Side-chain swaps in a minibinder against CheW

The target was the chemotaxis protein CheW from Desulfatirhabdium butyrativorans: MDVLTFQVGGEWYGLDAGIVHRVVEEYAVYPVPMMPMFYKGLLFYRGDLYDVIDLGVLLGSKPATGSRLMLFRWRHHAMAFLADVIGSIRLLEDRSKDRIVLETGEIVRILPMERWIERILNNGHGSGEIQADLPAGIG

The starting design was a 79-residue minibinder: MLTEKQKIHLVKVMLAEVFGYGVPGLMSDEDFKKGLKKVKNMSKEELLEYFKPFEELLGEAYEEIIDFLIEMIDKNVRR

Predicted structure:
């Protein structure tokens, strides 16, 4: 498996490079008002509308400092990740492993996209919390 | 020219503000309907004022997207 490496908050992560169909450096992200801070905005790219996520903010760190976006699709939804650094592609020969050790001794943690999506939903999803007997509703 | 898919996504972006929904493209059909229900009783004038911060994003398409929102309310909340 080819793994695209990237850094957020001083930690290295990896995604299956096969789901990242593009890395772009020249783009315009349109800010959207009143969204969670990790939602950077909208990107129009080759006929698709991408939701752009700031991984620095998502992980509870500082806003990501990088300029490149990793473009991918999750279950028909076009999405993009902004990180601090986009690294090289690395070969993971044993797909049962969840990490790669770099020449520097640093560890790349390979997380499936489901784990990133779960984190996004847990930090920005409020509609499933409404119950009729709550005193103030969503407040 | 906006496609229907793009208009649906843009309506989800506006409704995400109503819910605090973090990624509009991941909004389920159920949550989409809940969002529509929260604004279903607003007139076009009220919707235009409520979503006014989105006018800068949408430019000339703003009224078109508000009209599309009203269409989605009519199709999804009353049936």
């Amino acid at each position: 498996m080819d793994v695209l490496t990237f850094q957020v908050g001083g930690e290295w992560y990896g995604l299956d490079a096969g789901i990242v169909h593009r890395v772009v450096e020249e783009y315009a992200v349109y800010p959207v008002p009143m969204m969670p801070m990790f939602y950077k905005g909208l990107l129009f790219y080759r006929g698709d509308l991408y939701d752009v996520i700031d991984l620095g903010v998502l992980l509870g760190s500082k806003p990501a400092t990088g300029s490149r976006l990793m473009l991918f699709r999750w279950r028909h939804h076009a999405m993009a990740f902004l990180a601090d650094v986009i690294g090289s592609i690395r070969l993971l020969e044993d797909r049962s492993k969840d990490r790669i050790v770099l020449e520097t001794g640093e560890i790349v943690r390979i997380l499936p996209m489901e784990r990133w999506i779960e984190r996004i939903l847990n930090n920005g999803h409020g509609s499933g919390e409404i119950q009729a007997d709550l005193p103030a509703g969503i407040g | 020219m906006l496609t229907e898919k793009q208009k649906i996504h843009l309506v989800k972006v506006m409704l995400a503000e109503v819910f605090g929904y973090g990624v509009p493209g991941l909004m389920s059909d159920e949550d989409f309907k809940k969002g529509l229900k929260k604004v279903k009783n607003m007139s076009k004038e009220e919707l235009l004022e409520y979503f006014k911060p989105f006018e800068e994003l949408l430019g000339e398409a703003y009224e078109e997207i508000i009209d599309f929102l009203i269409e989605m309310i009519d199709k999804n909340v009353r049936r």

The site on CheW included a loop carrying Val32, Pro33, Met34 and Met35, strands bearing Leu42, Leu49, Asp51 and Met79, and a helix with Ile117, Ile120 and Leu121. The binder met it mainly with helix 1, the following loop and helix 3. Every structure and outcome here was computed, and none comes from a binding experiment. Each round made swaps in the template, meaning the best design up to that point, and was judged against it.

We begin with G25P, in the binder's loop, where the backbone of Gly25 hydrogen-bonded to the target's Asp51 and His77. Predicted affinity fell, and the variant could not be placed reliably on the target. Proline has no amide hydrogen to donate and restricts the backbone, so it probably could not reproduce glycine's geometry and bonding.

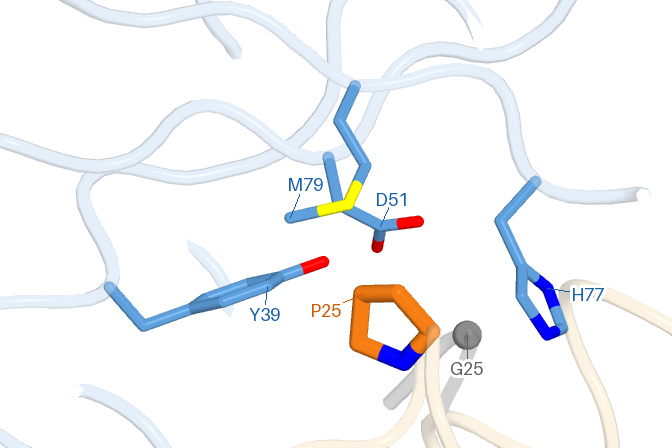
G25P, with the old side chain in gray, the new one in orange, and the target's Tyr39, Asp51, His77 and Met79 in blue. These views use one predicted model apiece and draw its polar contacts as dashes; some don't hold up in repeat predictions, and the text doesn't count them.

Round two was F19Y, in helix 1, where Phe19 only grazed the target's Gly126. Predicted affinity was essentially unchanged, and the template stayed. The tyrosine brushed CheW's Gly128 and Glu129, apparently finding little use for its hydroxyl.

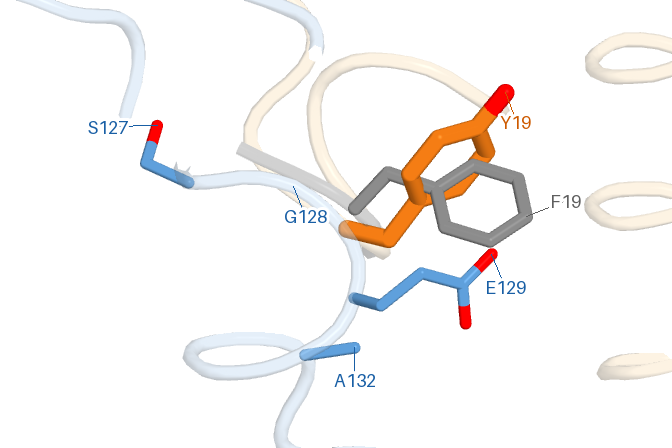
F19Y beside the target's Ser127, Gly128, Glu129 and Ala132.

Next came V18E, at a neighboring residue with no persistent contact with CheW. This was a better predicted binder and became the template. The glutamate had no lasting contact either, so the interface offered no explanation.

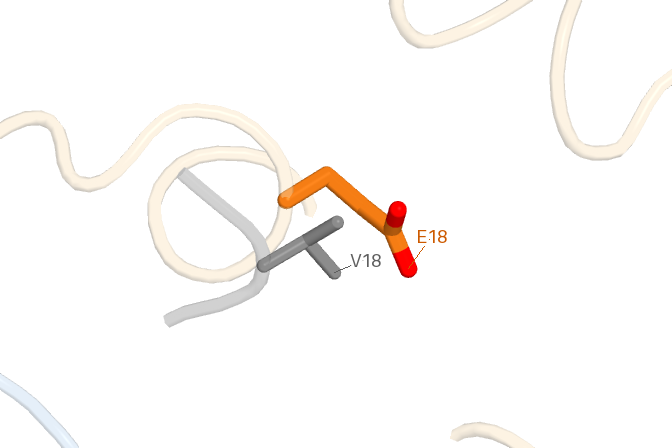
V18E, with no target residue close enough to draw.

In round four, L26F replaced a loop leucine that rested against the target's Trp74, His77, Met79, Ile117 and Leu121. Predicted affinity was lower, and the leucine stayed. Phenylalanine kept most of those neighbors but lost Leu121, suggesting that a flat, rigid ring fitted this largely hydrophobic patch less well than a branched chain.

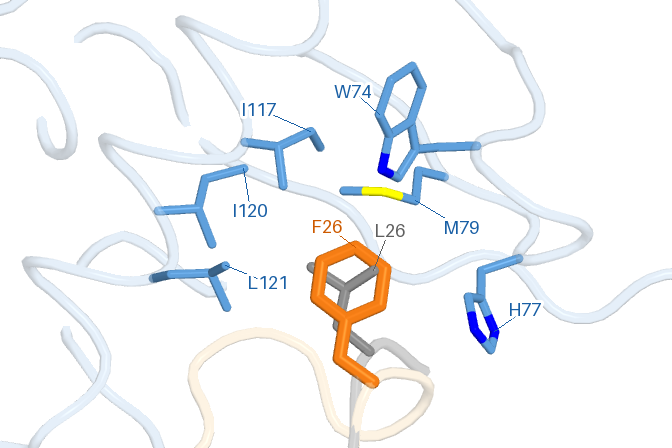
L26F among the target's Trp74, His77, Met79, Ile117, Ile120 and Leu121.

L10F followed, in helix 1, where Leu10 leaned on the target's Leu49. It gave a poorer predicted binder and was dropped. The ring reached the target's Leu42 as well, but in helix 3 the binder's Pro53 lost CheW's Pro33 and its Leu57 lost Leu42. The extra bulk may have come at the expense of that helix's fit.

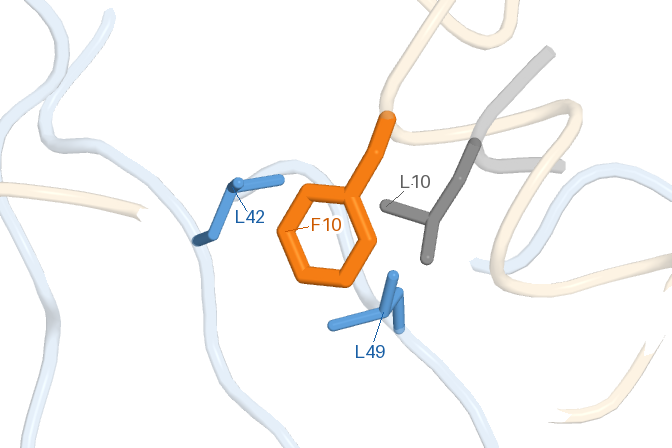
L10F with the target's Leu42 and Leu49.

Round six combined Q6N/E17G/P53N/N76Y. In helix 1, Gln6 hydrogen-bonded to the backbone of the target's Gly47 and touched Leu49, while Glu17 lay against Met34. Pro53 in helix 3 met the target's Pro33 and Met34, and Asn76 in helix 4 had no regular partner.

Predicted affinity rose sharply, and all four swaps entered the template. Asn6 preserved the glutamine's interactions, Gly17 and Asn53 only skimmed the target's Pro33 and Met34 region, and Tyr76 stayed clear. The pose shifted, and the binder's Glu18 now rested on Met34. Trimming side chains there perhaps let the binder settle differently, but this round could not credit any one swap.

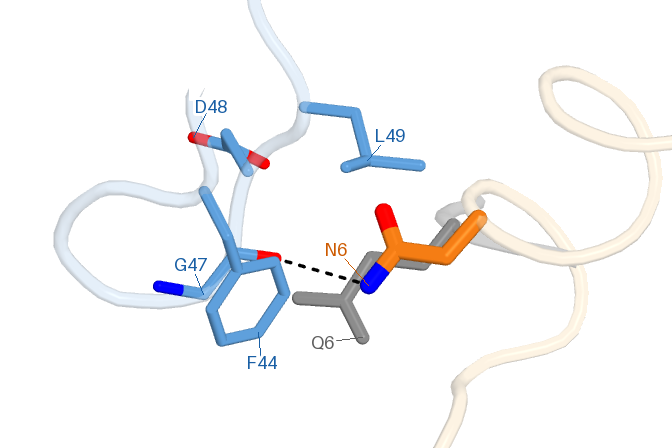
Q6N near the target's Phe44, Gly47, Asp48 and Leu49.

Round seven tried L26E, with Leu26 now lying against the target's Met79 and Leu121. Predicted affinity fell steeply, and the swap was discarded. Glutamate hydrogen-bonded to CheW's His77 and touched Ile117, but gave up the leucine's contacts, while the binder's Glu18 left Met34. A hydrogen bond probably could not repay the cost of putting a charge among greasy side chains.

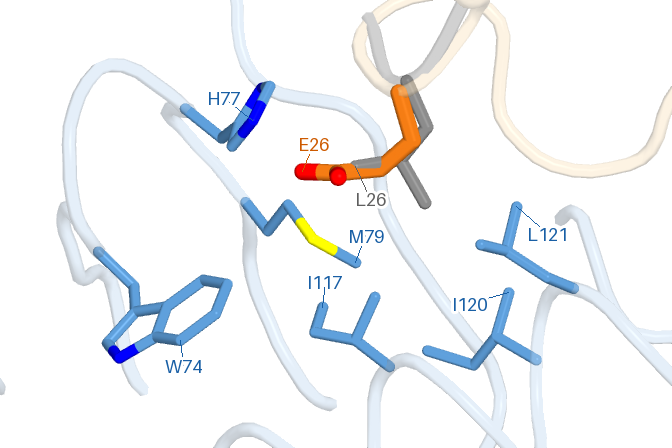
L26E with the target's His77, Met79, Ile117 and Leu121.

Then came G20S/L26N/K38A/Y50M. In the loop, Gly20 grazed the target's His125 and Gly126, and Leu26 still met Met79 and Leu121. Lys38 in helix 2 brushed CheW's Glu129, and Tyr50 in helix 3 made no consistent contact. Predicted affinity was lower, so the template stood.

The pose moved, with Ser20 making a backbone hydrogen bond to the target's His125 and Asn26 bonding to His77; Ala38 and Met50 had no stable partners. The binder's Lys5 gained a salt bridge to the target's Asp48, while its Ala16 lost Met35. The polar residue at 26 was a plausible culprit, though it was not tested alone.

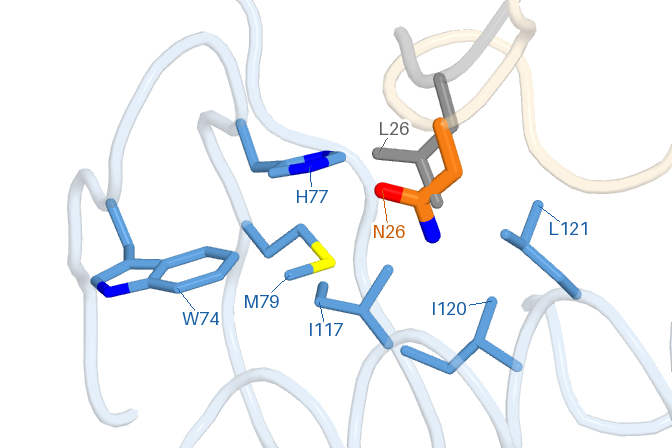
L26N with the target's His77, Met79, Ile117 and Leu121.

Round nine made the swap E63D, in helix 4, where the glutamate had no sustained contact with the target. Predicted affinity rose, and Asp63 was carried forward. It also stayed off the target, leaving the gain unexplained by contacts.

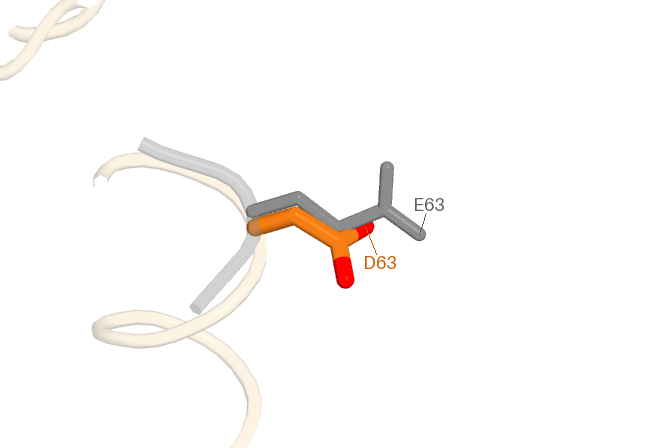
E63D, with no target residue near enough to show.

N53P restored the original proline in helix 3, where Asn53 lightly touched the target's Pro33 and Met34. The result was a poorer predicted binder, and asparagine remained. Proline sat against Pro33, but the binder's Val23 lost CheW's Phe38 and Tyr39, and its Leu26 exchanged Ile120 for His77. In this template, closer packing at helix 3 may have unsettled the loop.

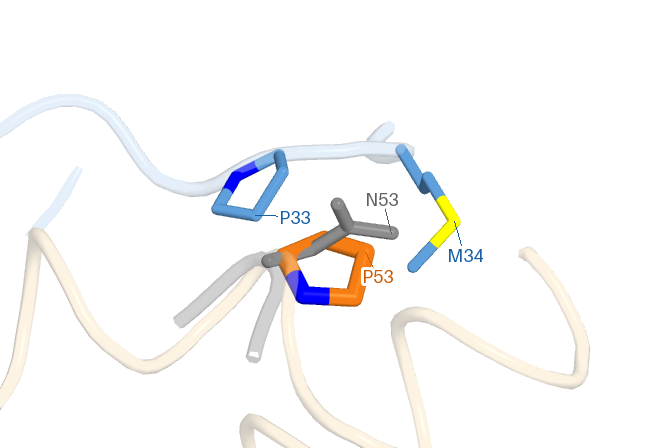
N53P beside the target's Pro33 and Met34.

Round eleven was L10E/L26T/F54L/L57K. The binder's Leu10 touched the target's Leu49, and Leu26 nestled among Met79, Ile117, Ile120 and Leu121. From helix 3, Phe54 covered the target's Val32, Pro33 and Met34, and Leu57 met Val32. Predicted affinity was far lower, no dependable binding arrangement emerged, and the set was rejected. Making several hydrophobic contacts polar, charged or smaller at once was the likely cause, with individual shares unknown.

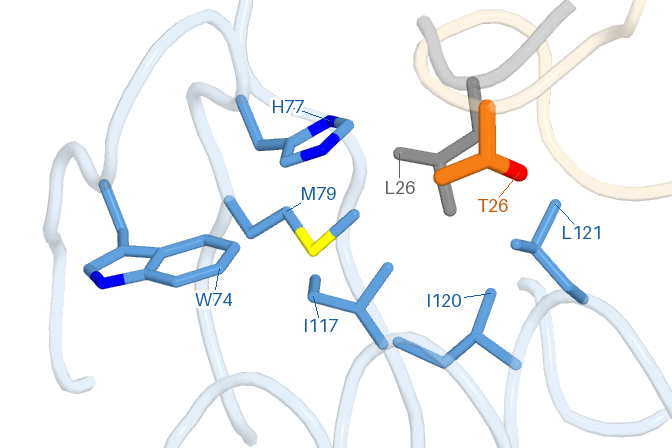
L26T with the target's Met79, Ile117, Ile120 and Leu121.

E4K reversed a charge early in helix 1, at a residue that did not regularly touch CheW. Predicted affinity was higher, and Lys4 joined the template. The lysine found no partner itself, although the binder's Tyr21 gained a backbone hydrogen bond to the target's His125. Any effect was presumably indirect.

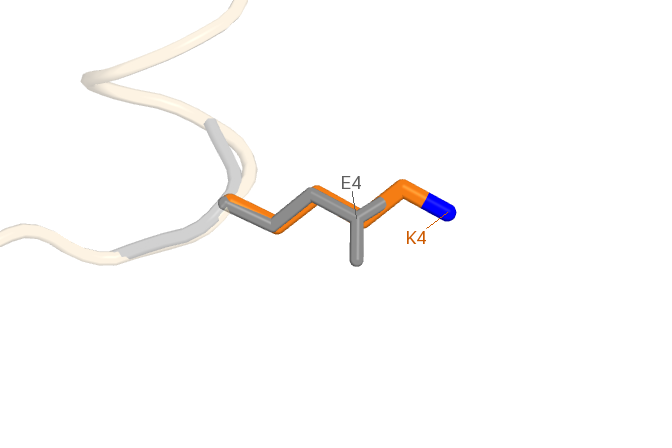
E4K, with no target residue within drawing distance.

Round thirteen, F54Y, added a hydroxyl to the ring lying over the target's Val32, Pro33 and Met34. Predicted affinity held about level, and phenylalanine stayed. Tyrosine kept those contacts and hydrogen-bonded to the backbone of Pro33. The shared ring probably did the useful work, with the new bond merely replacing bonds to water.

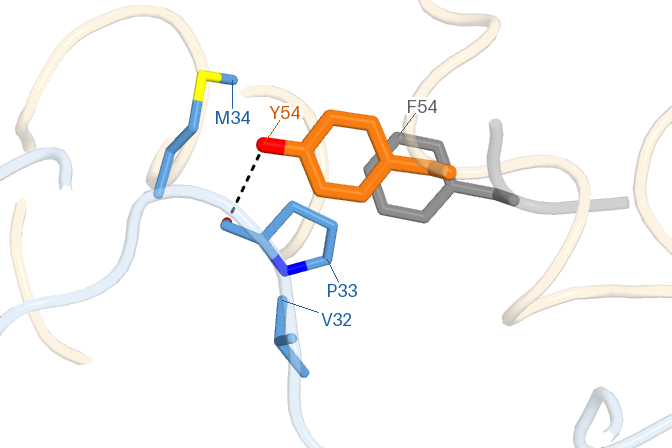
F54Y against the target's Val32, Pro33 and Met34.

E18R/P24I/L26F/F54H came next. The binder's Glu18 touched the target's Met34, and Pro24 lay against Met35 and Tyr39, while Leu26 and Phe54 sat as in round eleven. This was a much poorer predicted binder and was set aside.

Arg18 and Ile24 kept their predecessors' partners, and Phe26 added the target's His77. His54 retained only Pro33, and the binder's Tyr21 lost its bond to His125. L26F alone had lowered predicted affinity in an earlier template, and the smaller, more polar ring at 54 may have added to the cost, but the effects could not be separated.

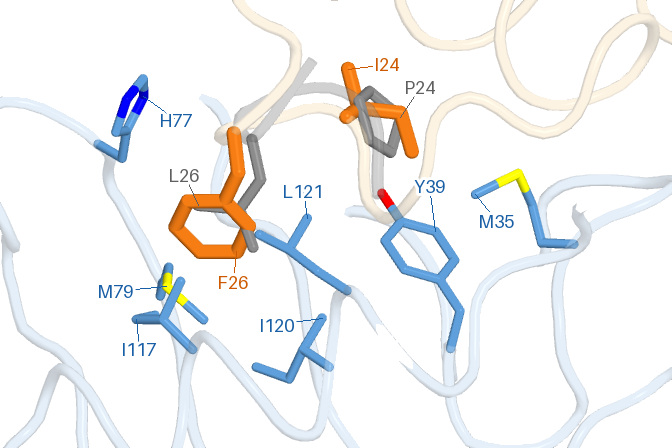
L26F and P24I with the target's Met35, Tyr39, His77, Met79, Ile117, Ile120 and Leu121.

In round fifteen, P24E replaced the loop proline that rested on the target's Met35 and Tyr39. Predicted affinity fell a long way, so proline stayed. Glutamate lay against CheW's Leu121 instead, the binder's Val23 lost Asp51 and Ile53, and Gly25 lost its bond to Asp51. Proline had probably both shaped the loop and supplied a nonpolar surface, and a flexible acid could do neither.

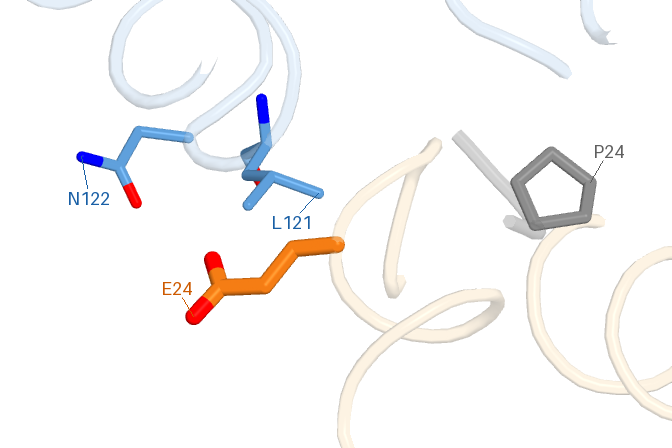
P24E with the target's Leu121 and Asn122, the old binder laid onto the new pose.

L26R put arginine in place of the leucine among the target's Met79, Ile117, Ile120 and Leu121. Predicted affinity was much lower, and the template was unchanged. In a shifted pose, arginine hydrogen-bonded to CheW's His125 and the backbone of Leu121, leaving Met79 and both isoleucines. The patch seemed no more hospitable to positive charge than to negative.

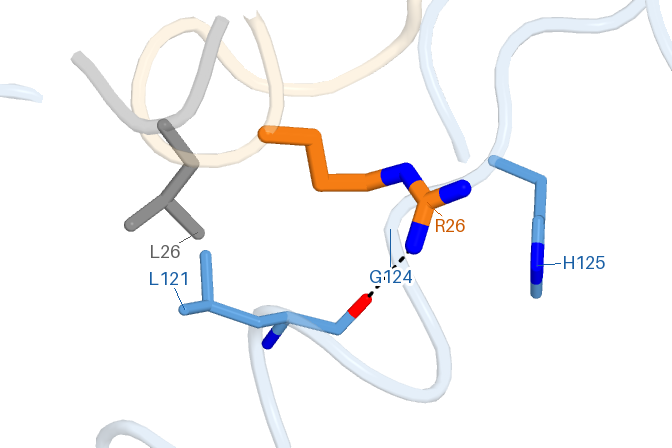
L26R with the target's Leu121, Gly124 and His125, the old binder laid onto the new pose.

Round seventeen was A16M, in helix 1, where the alanine touched the target's Met35. Predicted affinity fell heavily, and alanine was retained. Methionine still touched Met35, but the binder's Glu18 lost CheW's Met34 and its Tyr21 lost the bond to His125. There was probably too little room for a long side chain.

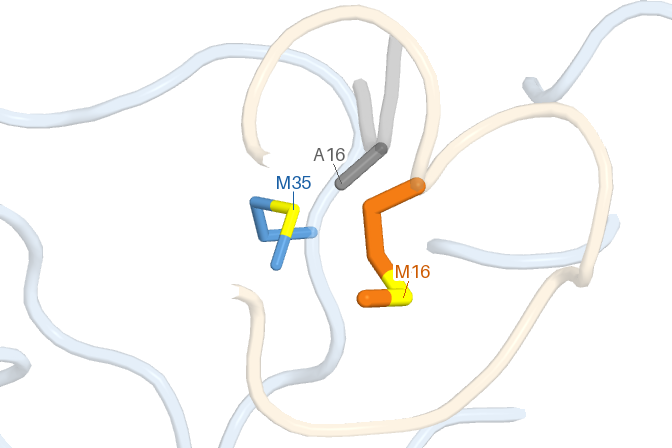
A16M beside the target's Met35.

E18V/K34E/Y50F/N53P changed Glu18, which rested on the target's Met34, and Asn53, which skimmed Pro33 and Met34. The binder's Lys34 and Tyr50 had no lasting contacts. Predicted affinity stayed much the same, and the template stood.

Val18 only brushed the target's Met34, Pro53 settled against it, Glu34 and Phe50 stayed clear, and the binder's Ala16 lost Met35. Earlier single swaps had favored Glu18 and Asn53, so those preferences may have depended on context or been offset here.

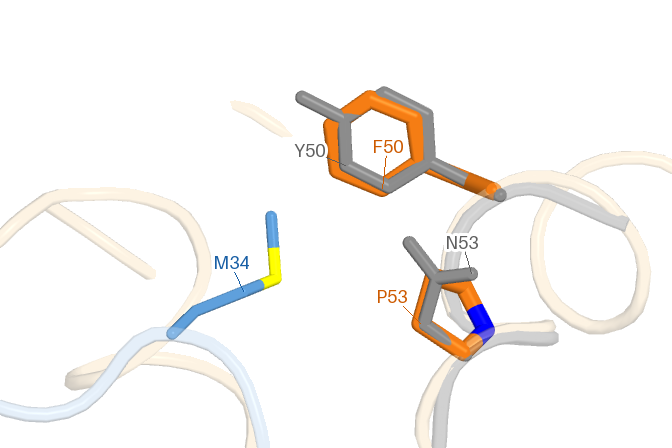
N53P and Y50F with the target's Met34.

Round nineteen combined V13K/Y21Q/L26W/F54V. Val13 in helix 1 touched the target's Leu42, and the backbone of Tyr21 bonded to His125, while Leu26 and Phe54 occupied their usual patches. Predicted affinity was far lower, the binder's placement was uncertain, and the swaps were dropped. Charge at 13, bulk at 26 and the loss of the ring at 54 could each have contributed.

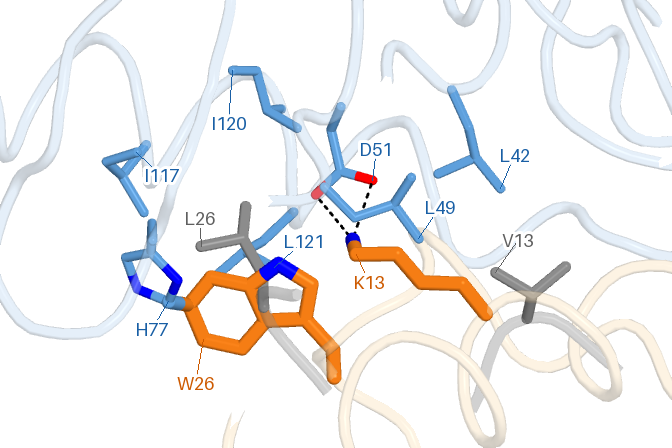
L26W and V13K with the target's Leu42, Leu49, Asp51, His77, Ile117, Ile120 and Leu121.

The best design overall was the template from round twelve, carrying E4K/Q6N/E17G/V18E/P53N/E63D/N76Y. Its predicted affinity was far higher than the starting design's, and its interface was modelled with confidence.

Its sequence was: MLTKKNKIHLVKVMLAGEFGYGVPGLMSDEDFKKGLKKVKNMSKEELLEYFKNFEELLGEAYDEIIDFLIEMIDKYVRR

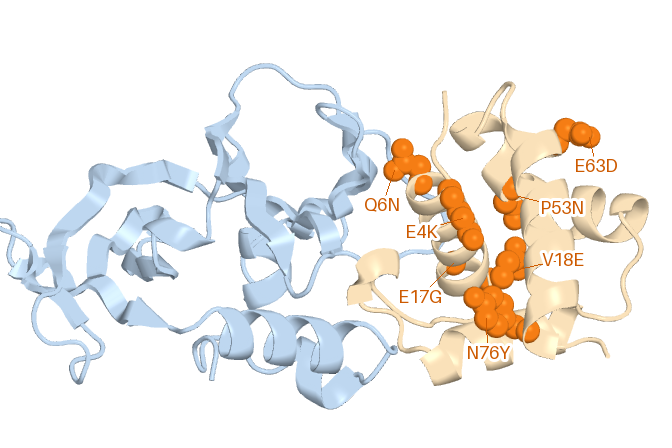
The whole final complex, with the target pale blue, the binder pale orange, and side chains that differ from the start as orange spheres.

So what did CheW want from a binder? The predictions favored a compact, nonpolar loop, with Leu26 against the target's Met79, Ile117, Ile120 and Leu121, Pro24 against Met35 and Tyr39, and Gly25 free to bond through its backbone to Asp51 and His77. The binder's Val23, never swapped, lay among the target's Phe38, Tyr39, Asp51, Ile53 and Ile120.

In helix 1, they favored a small Ala16 at the target's Met35 and leucine over phenylalanine at position 10, beside Leu49. The binder's Asn6 and His9 supplied hydrogen bonds to CheW's Gly47 and Asp51, and Val13 met Leu42, though none was tested alone. In helix 3, phenylalanine or tyrosine at 54 served equally over the target's Val32, Pro33 and Met34, with Leu57 alongside. Asn53 was preferred to proline when tested singly, and Lys4, Glu18 and Asp63 helped for reasons the contacts left unclear.

The predictions argued against charge at binder positions 24 and 26, proline at 25, and extra bulk at 10, 16 and 26. Above all, they favored keeping the snug hydrophobic fit over trading it for new hydrogen bonds.